Designing a minibinder against TonB

The target is the energy transducer TonB from an unclassified Dysgonomonas, possibly just one domain of it.

Target sequence: MRIFKTTLLILLTTLAINLNAQNEIIINKALEIQCEEDSNEESTEEKPYVFVEQMPSFVGAEMAMVEFIHTNLVYPEEALKEGVQGRIVIRFVVTRDGDLTGITVLRGIGHGCDEEAVRIVESMPRWTPGSQNGVAVPVYYTLIVPFRLPAKDTGVAD

Starting minibinder: SSFDEEEIPLVQIIRQLYGYYIDGDEDIDLDVPGLSEEDIEELFELVDEVFEEDKFDEDDSYEEIEKKFEKIAEKFKEKKKKKKKQ

Predicted starting complex, target first:
């Protein structure tokens, strides 16, 4: 326990308390970045909608999508061996053409399941695009993919 | 069928909010027609309430997950009715 360590701690806390000057530097840099972004915003960028009058849908509606996922899901060997179960949450964009892009795993369970959920989405047929005022537009979609071992475990080892 | 237009849009809103809730992106600016920022905050609270009940049981079927979205929609509609009576 030396005076040097106590003095250093006080100096560090004083520097933290004086973050006001650093906050102004960060704010000024943020203003500069915002000016650059304004200059780069001449190119129009279409952001996907989150909510539209007609949301996108899988062809054949929810029941067909559930059947597609169930039929195409291949339980990863690692997940089977370790008894891994859970919900994977995926977000993607349904384009105005009904293609699926920007596939992102928001919540994964690992053990190869995340990759399998992505593969299933990549294998889907073209969706019915979302629309606003009768015009097809790109829209985000959130998909939940449950990974469940069969209720009768004796059938799983086949 | 239980796929009426009124229920489907609210359930679809809740599904999208669930994605942001899971991502931890609660401060996103969502412009949802017919819903205030307070309504969206209430929906996030209902998502948290309903899905937190099951954090020990992760074997939900698709049907069970869909029923949770419907439960959230019903709870929200009930809260809106109480506020209108006041």
């Amino acid at each position: 326990m030396r005076i040097f360590k106590t003095t250093l701690l006080i100096l560090l806390t004083t520097l933290a308390i004086n973050l006001n000057a650093q906050n102004e530097i960060i704010i000024n840099k943020a203003l500069e970045i915002q000016c650059e972004e304004d200059s780069n915003e001449e190119s129009t960028e279409e952001k996907p909608y989150v909510f539209v009058e007609q949301m996108p849908s899988f062809v054949g509606a929810e029941m067909a999508m559930v059947e597609f996922i169930h039929t195409n899901l291949v339980y990863p060997e690692e997940a089977l061996k370790e008894g891994v179960q859970g919900r994977i949450v995926i977000r993607f964009v349904v384009t105005r053409d009904g293609d699926l892009t920007g596939i992102t795993v928001l919540r994964g369970i690992g053990h190869g399941c995340d990759e399998e959920a992505v593969r299933i989405v990549e294998s889907m047929p073209r969706w019915t695009p979302g629309s606003q005022n009768g015009v097809a537009v790109p829209v985000y979609y959130t998909l939940i993919v449950p990974f469940r071992l069969p209720a009768k475990d004796t059938g799983v080892a086949d | 069928s239980s796929f009426d237009e009124e229920e489907i849009p609210l359930v679809q809103i809740i599904r999208q909010l669930y994605g942001y809730y899971i991502d931890g992106d609660e401060d996103i600016d969502l412009d949802v027609p017919g819903l205030s920022e307070e309504d969206i905050e209430e929906l996030f609270e209902l998502v948290d309430e309903v899905f937190e009940e099951d954090k020990f049981d992760e074997d939900d079927s698709y049907e069970e997950i869909e029923k949770k979205f419907e439960k959230i929609a019903e709870k929200f509609k009930e809260k809106k009715k109480k506020k209108k009576k006041q």

Every effect on binding below is a judgment from how a structure prediction model rated the interface, so structures and outcomes alike are computed, not measured.

1. F51->E, in the binder's second helix, leaves predicted affinity about the same. The phenylalanine only grazes target R87, whereas the glutamate forms salt bridges with target R87 and R107. However, binder D60 loses its own bridge to R87, so the new pairing may be largely a trade. The starting design stays.

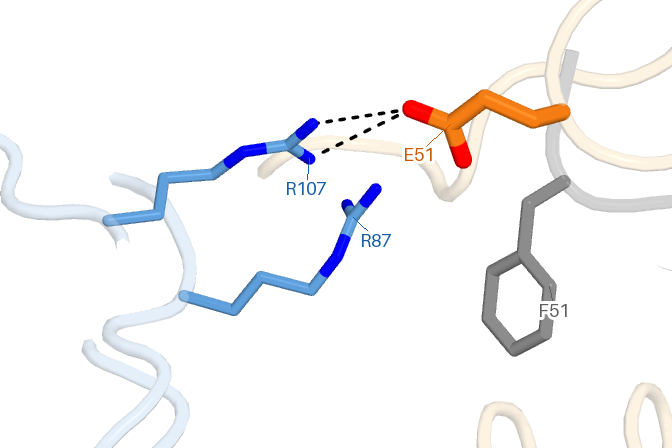
Binder F51->E with target R87 and R107, showing the old side chain in gray, the new one in orange and target residues in blue. Only one of the repeated predictions is pictured each time, with dashes for its possible hydrogen bonds; a bond that most other predictions lack is treated as absent in the text.

2. Q12->I and Y18->D in the first helix, together with D31->V in a loop, give a predicted loss. Originally, binder Q12 rests on target M55, Y18 covers target V89 and I144, and D31 hardly reaches target F51. The model cannot place this candidate reliably. Putting a charge against a hydrophobic patch makes Y18->D a reasonable suspect, but the changes cannot be separated, and none is kept.

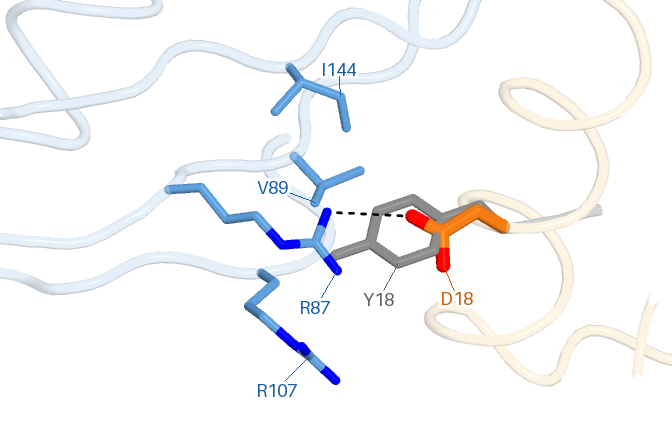
Binder Y18->D with target R87, V89, R107 and I144.

3. With R15->S in the first helix, predicted affinity decreases. The arginine forms a salt bridge with E62 on a target helix, and without it the binder's placement becomes uncertain. Serine probably lacks the reach and chemistry to stand in, so R15 stays.

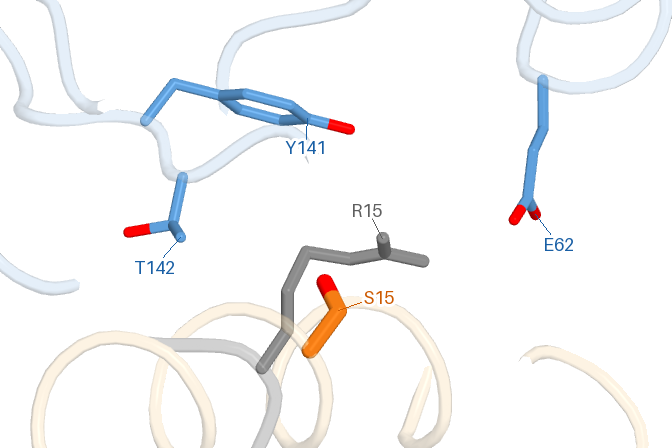
Binder R15->S with target E62, Y141 and T142.

4. D60->L, in the loop before the third helix, outperforms the starting design in silico. The aspartate's salt bridge to target R87 goes, and the leucine only brushes target R87, P146 and R148. The benefit seems to arise nearby: binder D59 gains a salt bridge with target R148, and binder K68 no longer sits close to the like-charged R87. This becomes the best design so far.

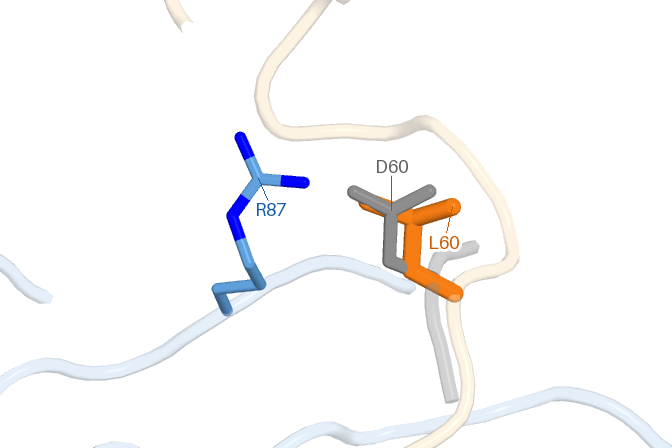
Binder D60->L with target R87.

5. D54->L, in the second helix, makes no real difference to predicted affinity. The aspartate has little contact with target R87, while the leucine lies against it and adds a hydrogen bond involving the backbone. Elsewhere, binder Y18 comes away from target V89, and D59 and S61 lose packing against target R148, which may cancel the benefit. The change is not carried forward.

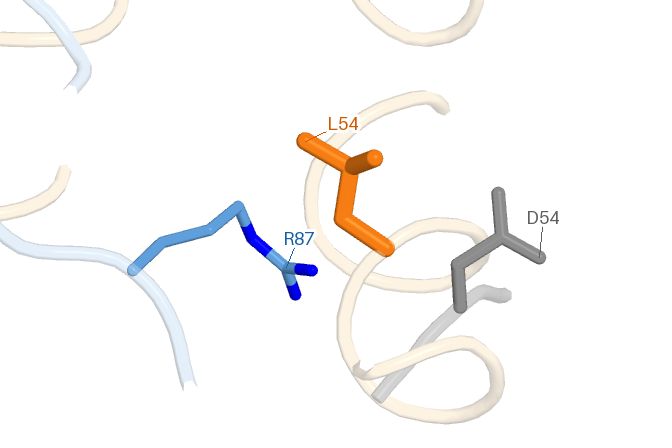
Binder D54->L with target R87, the old binder overlaid on the new pose.

6. Q16->L in the first helix, D57->R in a loop and E63->Y in the third helix bring a large predicted loss. Binder Q16 hydrogen bonds to the backbone of target V50, Y140 and T142, whereas D57 only skims target Q85 and G86, and E63 has no consistent partner. No dependable bound arrangement emerges. Leucine cannot make the glutamine's side-chain bonds, a plausible cause that this candidate does not isolate. All are dropped.

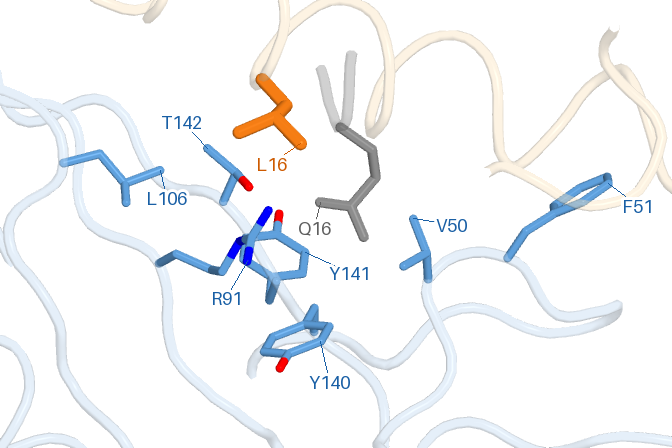
Binder Q16->L with target V50, F51, R91, L106, Y140, Y141 and T142.

7. Predicted affinity increases with E66->L in the third helix. The glutamate sits near target E62, acid against acid, and the neutral leucine makes only glancing contact there, so relief of repulsion is a likely explanation. Binder R15 also leaves E62 to lie against target Y141 and hydrogen bond to the backbone of T142. This candidate is now the best design so far.

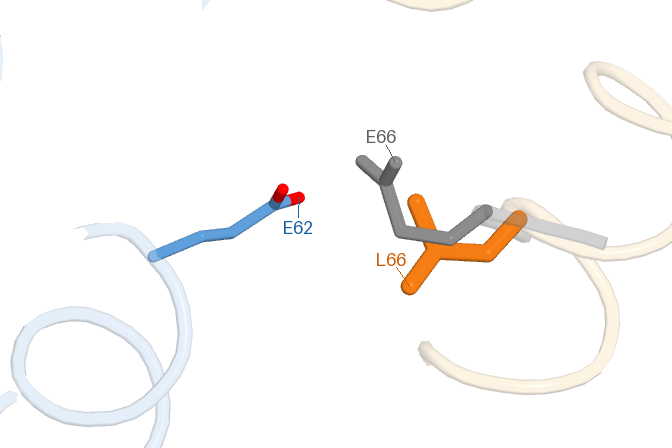
Binder E66->L with target E62.

8. Q16->N is disfavored by the calculation. Asparagine keeps the amide and the hydrogen bonds to target Y140 and T142, but loses the bond to the V50 backbone and the contact with M55. Binder R15 also swings from the T142 backbone back to target E62. Being a carbon shorter, asparagine apparently cannot span the whole site, and glutamine is retained.

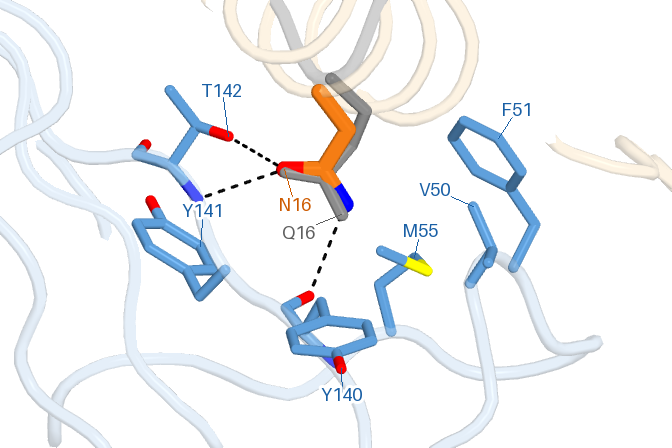
Binder Q16->N with target V50, F51, M55, Y140, Y141 and T142.

9. Predicted affinity is lower with R15->K. Lysine forms a salt bridge with target E62 in place of the arginine's contacts with Y141 and the T142 backbone. This suggests that positive charge alone is not enough, and that arginine's flat, hydrogen-bonding guanidinium group matters. R15 stays.

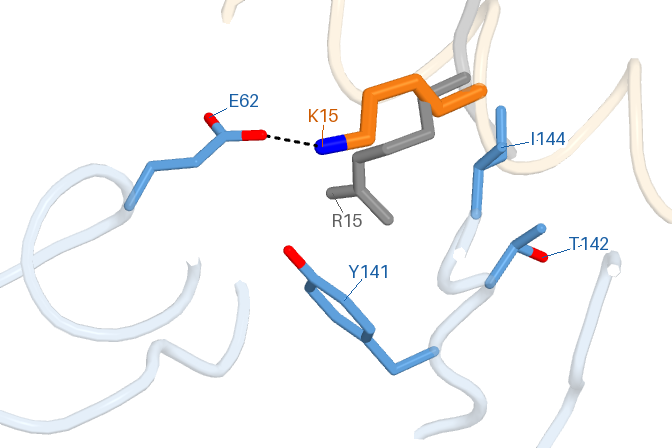
Binder R15->K with target E62, Y141, T142 and I144.

10. R15->M underperforms the best design so far by a wide margin in silico. Methionine is long and could in principle lie along target Y141, but it has no charge and cannot donate the hydrogen bond to T142. The model finds no trustworthy placement, consistent with a need for arginine's polar tip. The change is discarded.

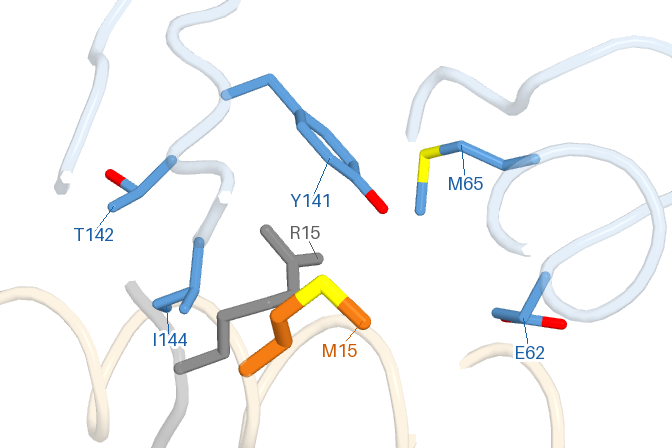
Binder R15->M with target E62, M65, Y141, T142 and I144.

11. For G19->F, in the first helix, the predicted loss is large. The glycine hydrogen bonds through its backbone to R91 on a target strand, and with phenylalanine the complex is no longer modelled convincingly. The helix probably approaches the target too closely here to leave room for a ring. Glycine remains.

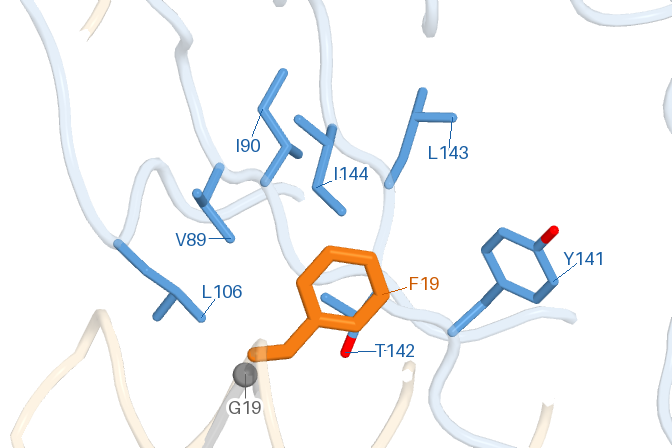
Binder G19->F, overlaid on the earlier design's pose, with target V89, I90, L106, Y141, T142, L143 and I144.

12. K55->L, in the second helix, sharply decreases predicted affinity. The lysine scarcely meets target R87, and the leucine gains a backbone hydrogen bond with it. Farther away, binder I22 loses contact with target L106, and D23 loses its salt bridge to target R91. Those losses may matter, though the local contacts do not explain why they happen. K55 is kept.

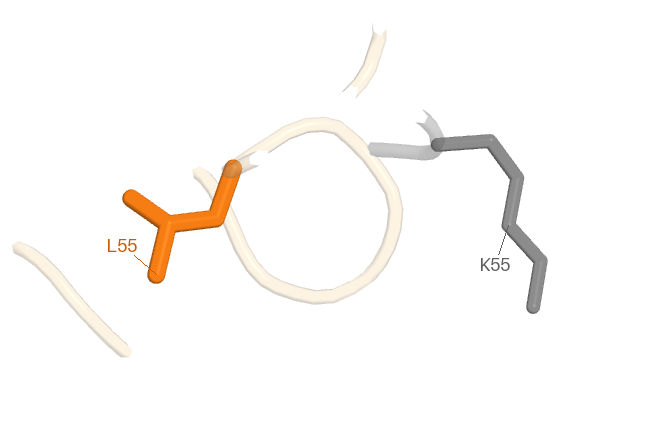
Binder K55->L, the old binder overlaid on the new pose, with no target residue near enough to draw.

13. S61->D, in the loop before the third helix, gives a predicted loss. Like the serine, the aspartate lies against target R148, and it adds a salt bridge, while binder D59 loses contact with target Q85. The contacts offer no clear reason for the result, although D59 already pairs with R148 and another acid may be redundant. Serine stays.

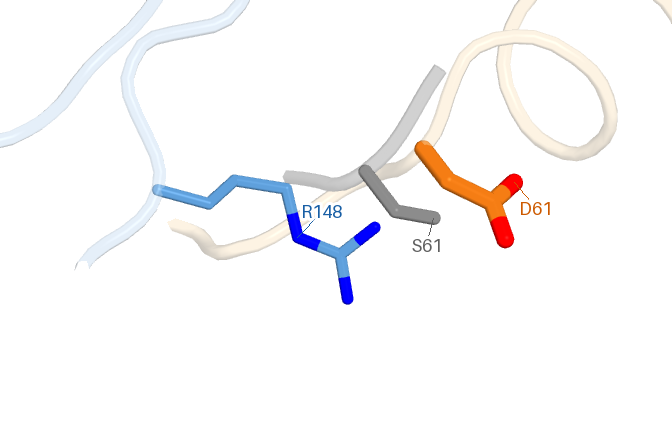
Binder S61->D with target R148.

14. R15->E in the first helix, with the loop changes L60->P and S61->Y, is strongly disfavored by the calculation. Beforehand, binder R15 engages target Y141 and T142, L60 is peripheral and S61 rests on target R148. Afterwards, the binding geometry is unresolved. Reversing the charge near target E62 fits the other losses at position 15, but proline and tyrosine could also disturb the loop. None is carried forward.

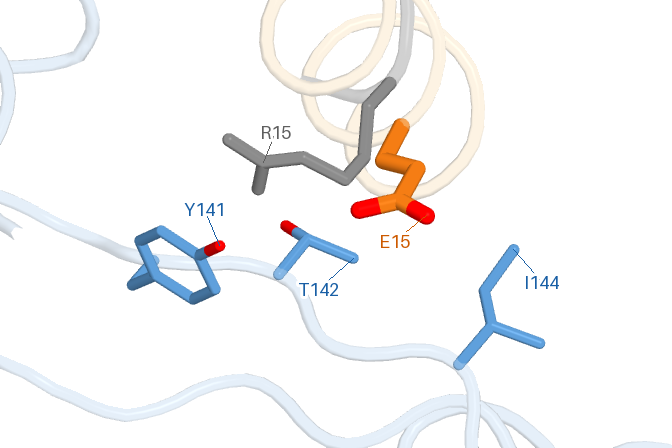
Binder R15->E with target Y141, T142 and I144.

15. Predicted affinity is higher with I13->L in the first helix. Both side chains sit against target F51, so the direct contact does not explain the gain. Leucine generally suits helices better and may seat the binder a little differently: binder D54 gains a salt bridge with target R87, and F56 a backbone-to-backbone hydrogen bond with it, though Q16 leaves target F51. This is the new best design so far.

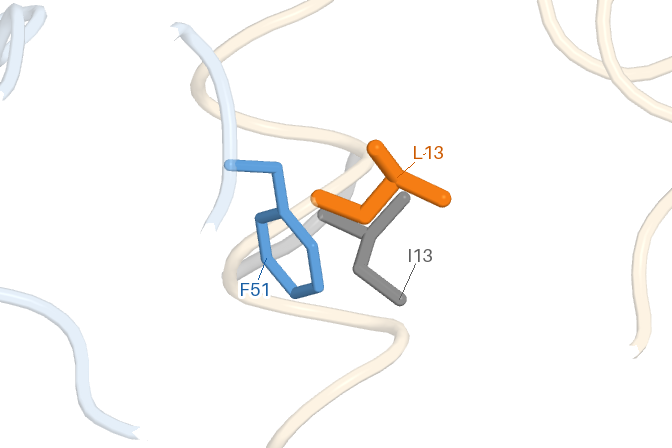
Binder I13->L with target F51.

16. P9->D in the first helix, plus F51->E and D54->L in the second, yields a predicted gain. Position 9 stays at the fringe of target F51. Binder position 51 goes from no lasting contact to a salt bridge with target R107, and position 54 swaps its salt bridge with target R87 for a backbone hydrogen bond. Binder D57 and D59 gain backbone bonds to R87 and R148, respectively, as F56 withdraws. F51->E and D54->L were each neutral on earlier designs, but that does not establish P9->D as the cause. All three are carried forward.

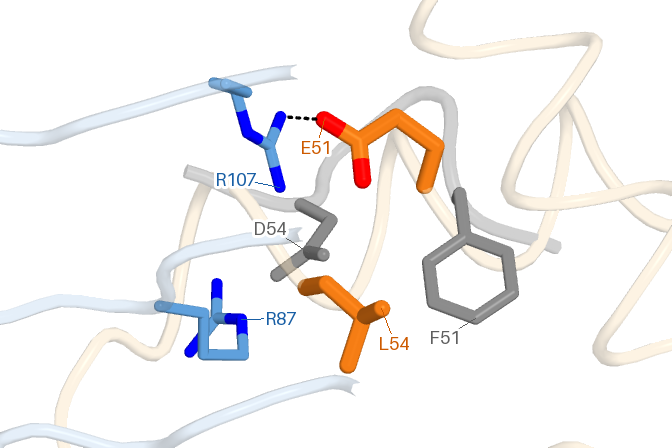
Binder D54->L and F51->E with target R87 and R107.

17. With Q16->Y, predicted affinity decreases steeply. The ring lies against target V50, R91 and Y140, but the glutamine's hydrogen bonds disappear. The binder shifts, and its D23 loses the salt bridge to target R91. Aromatic bulk seems a poor substitute for an amide that fits the exposed backbone, so the change is rejected.

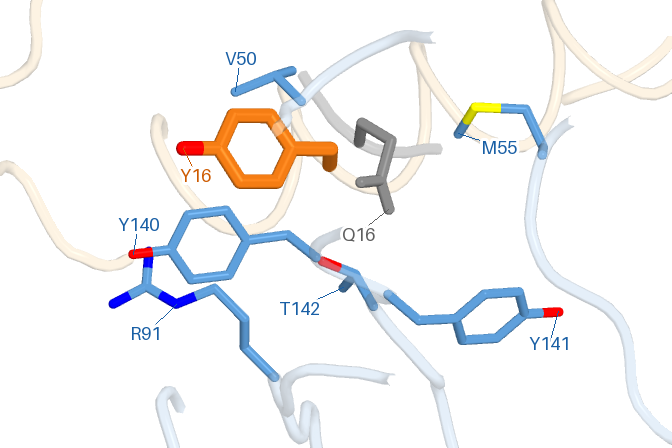
Binder Q16->Y with target V50, M55, R91, Y140, Y141 and T142.

The best design overall is candidate 16, carrying P9->D, I13->L, F51->E, D54->L, D60->L and E66->L. Its interface is modelled with confidence, and its predicted affinity is far higher than that of the starting design.

Final sequence: SSFDEEEIDLVQLIRQLYGYYIDGDEDIDLDVPGLSEEDIEELFELVDEVEEELKFDEDLSYEEILKKFEKIAEKFKEKKKKKKKQ

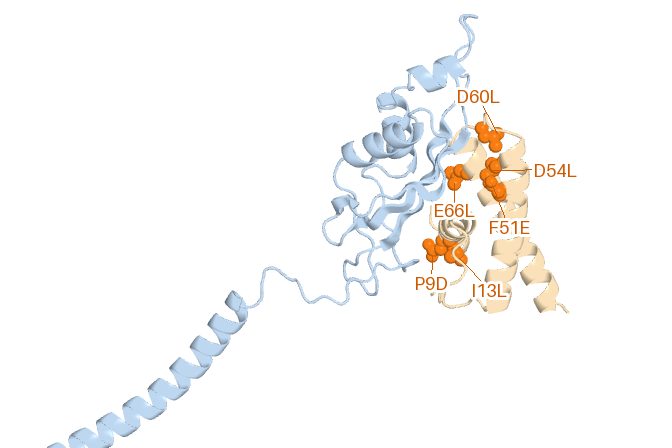
The final complex, with the target in pale blue, the binder in pale orange and side chains that differ from the start as orange spheres.

For this target, the predictions favor a first helix that meets the strand around Y140 to T142 with well-fitted polar groups. That means glutamine at binder position 16 and arginine at 15, with glycine at 19 where space appears tight. Even the conservative substitutes asparagine at 16 and lysine at 15 are disfavored.

Around these, the favored design covers hydrophobic surface: binder L13 and V32 on target F51, Y20 and L30 on V50, I22 on V89 and L106, and Y18, I65 and F69 on I144. Binder Y62 lies against the target helix at M65 and V66. Most of these positions were not varied alone, so their importance is inferred from the structure.

At the edges, the calculation favors acids at binder positions 23, 51 and 59, paired with target R91, R107 and R148, and leucine over the original acids at 60 and 66. It argues against bulk at 16 or 19, an acid facing target E62 and leucine in place of K55. An added salt bridge is no assurance of a predicted gain, as S61->D shows, so check what each change does to the neighboring contacts.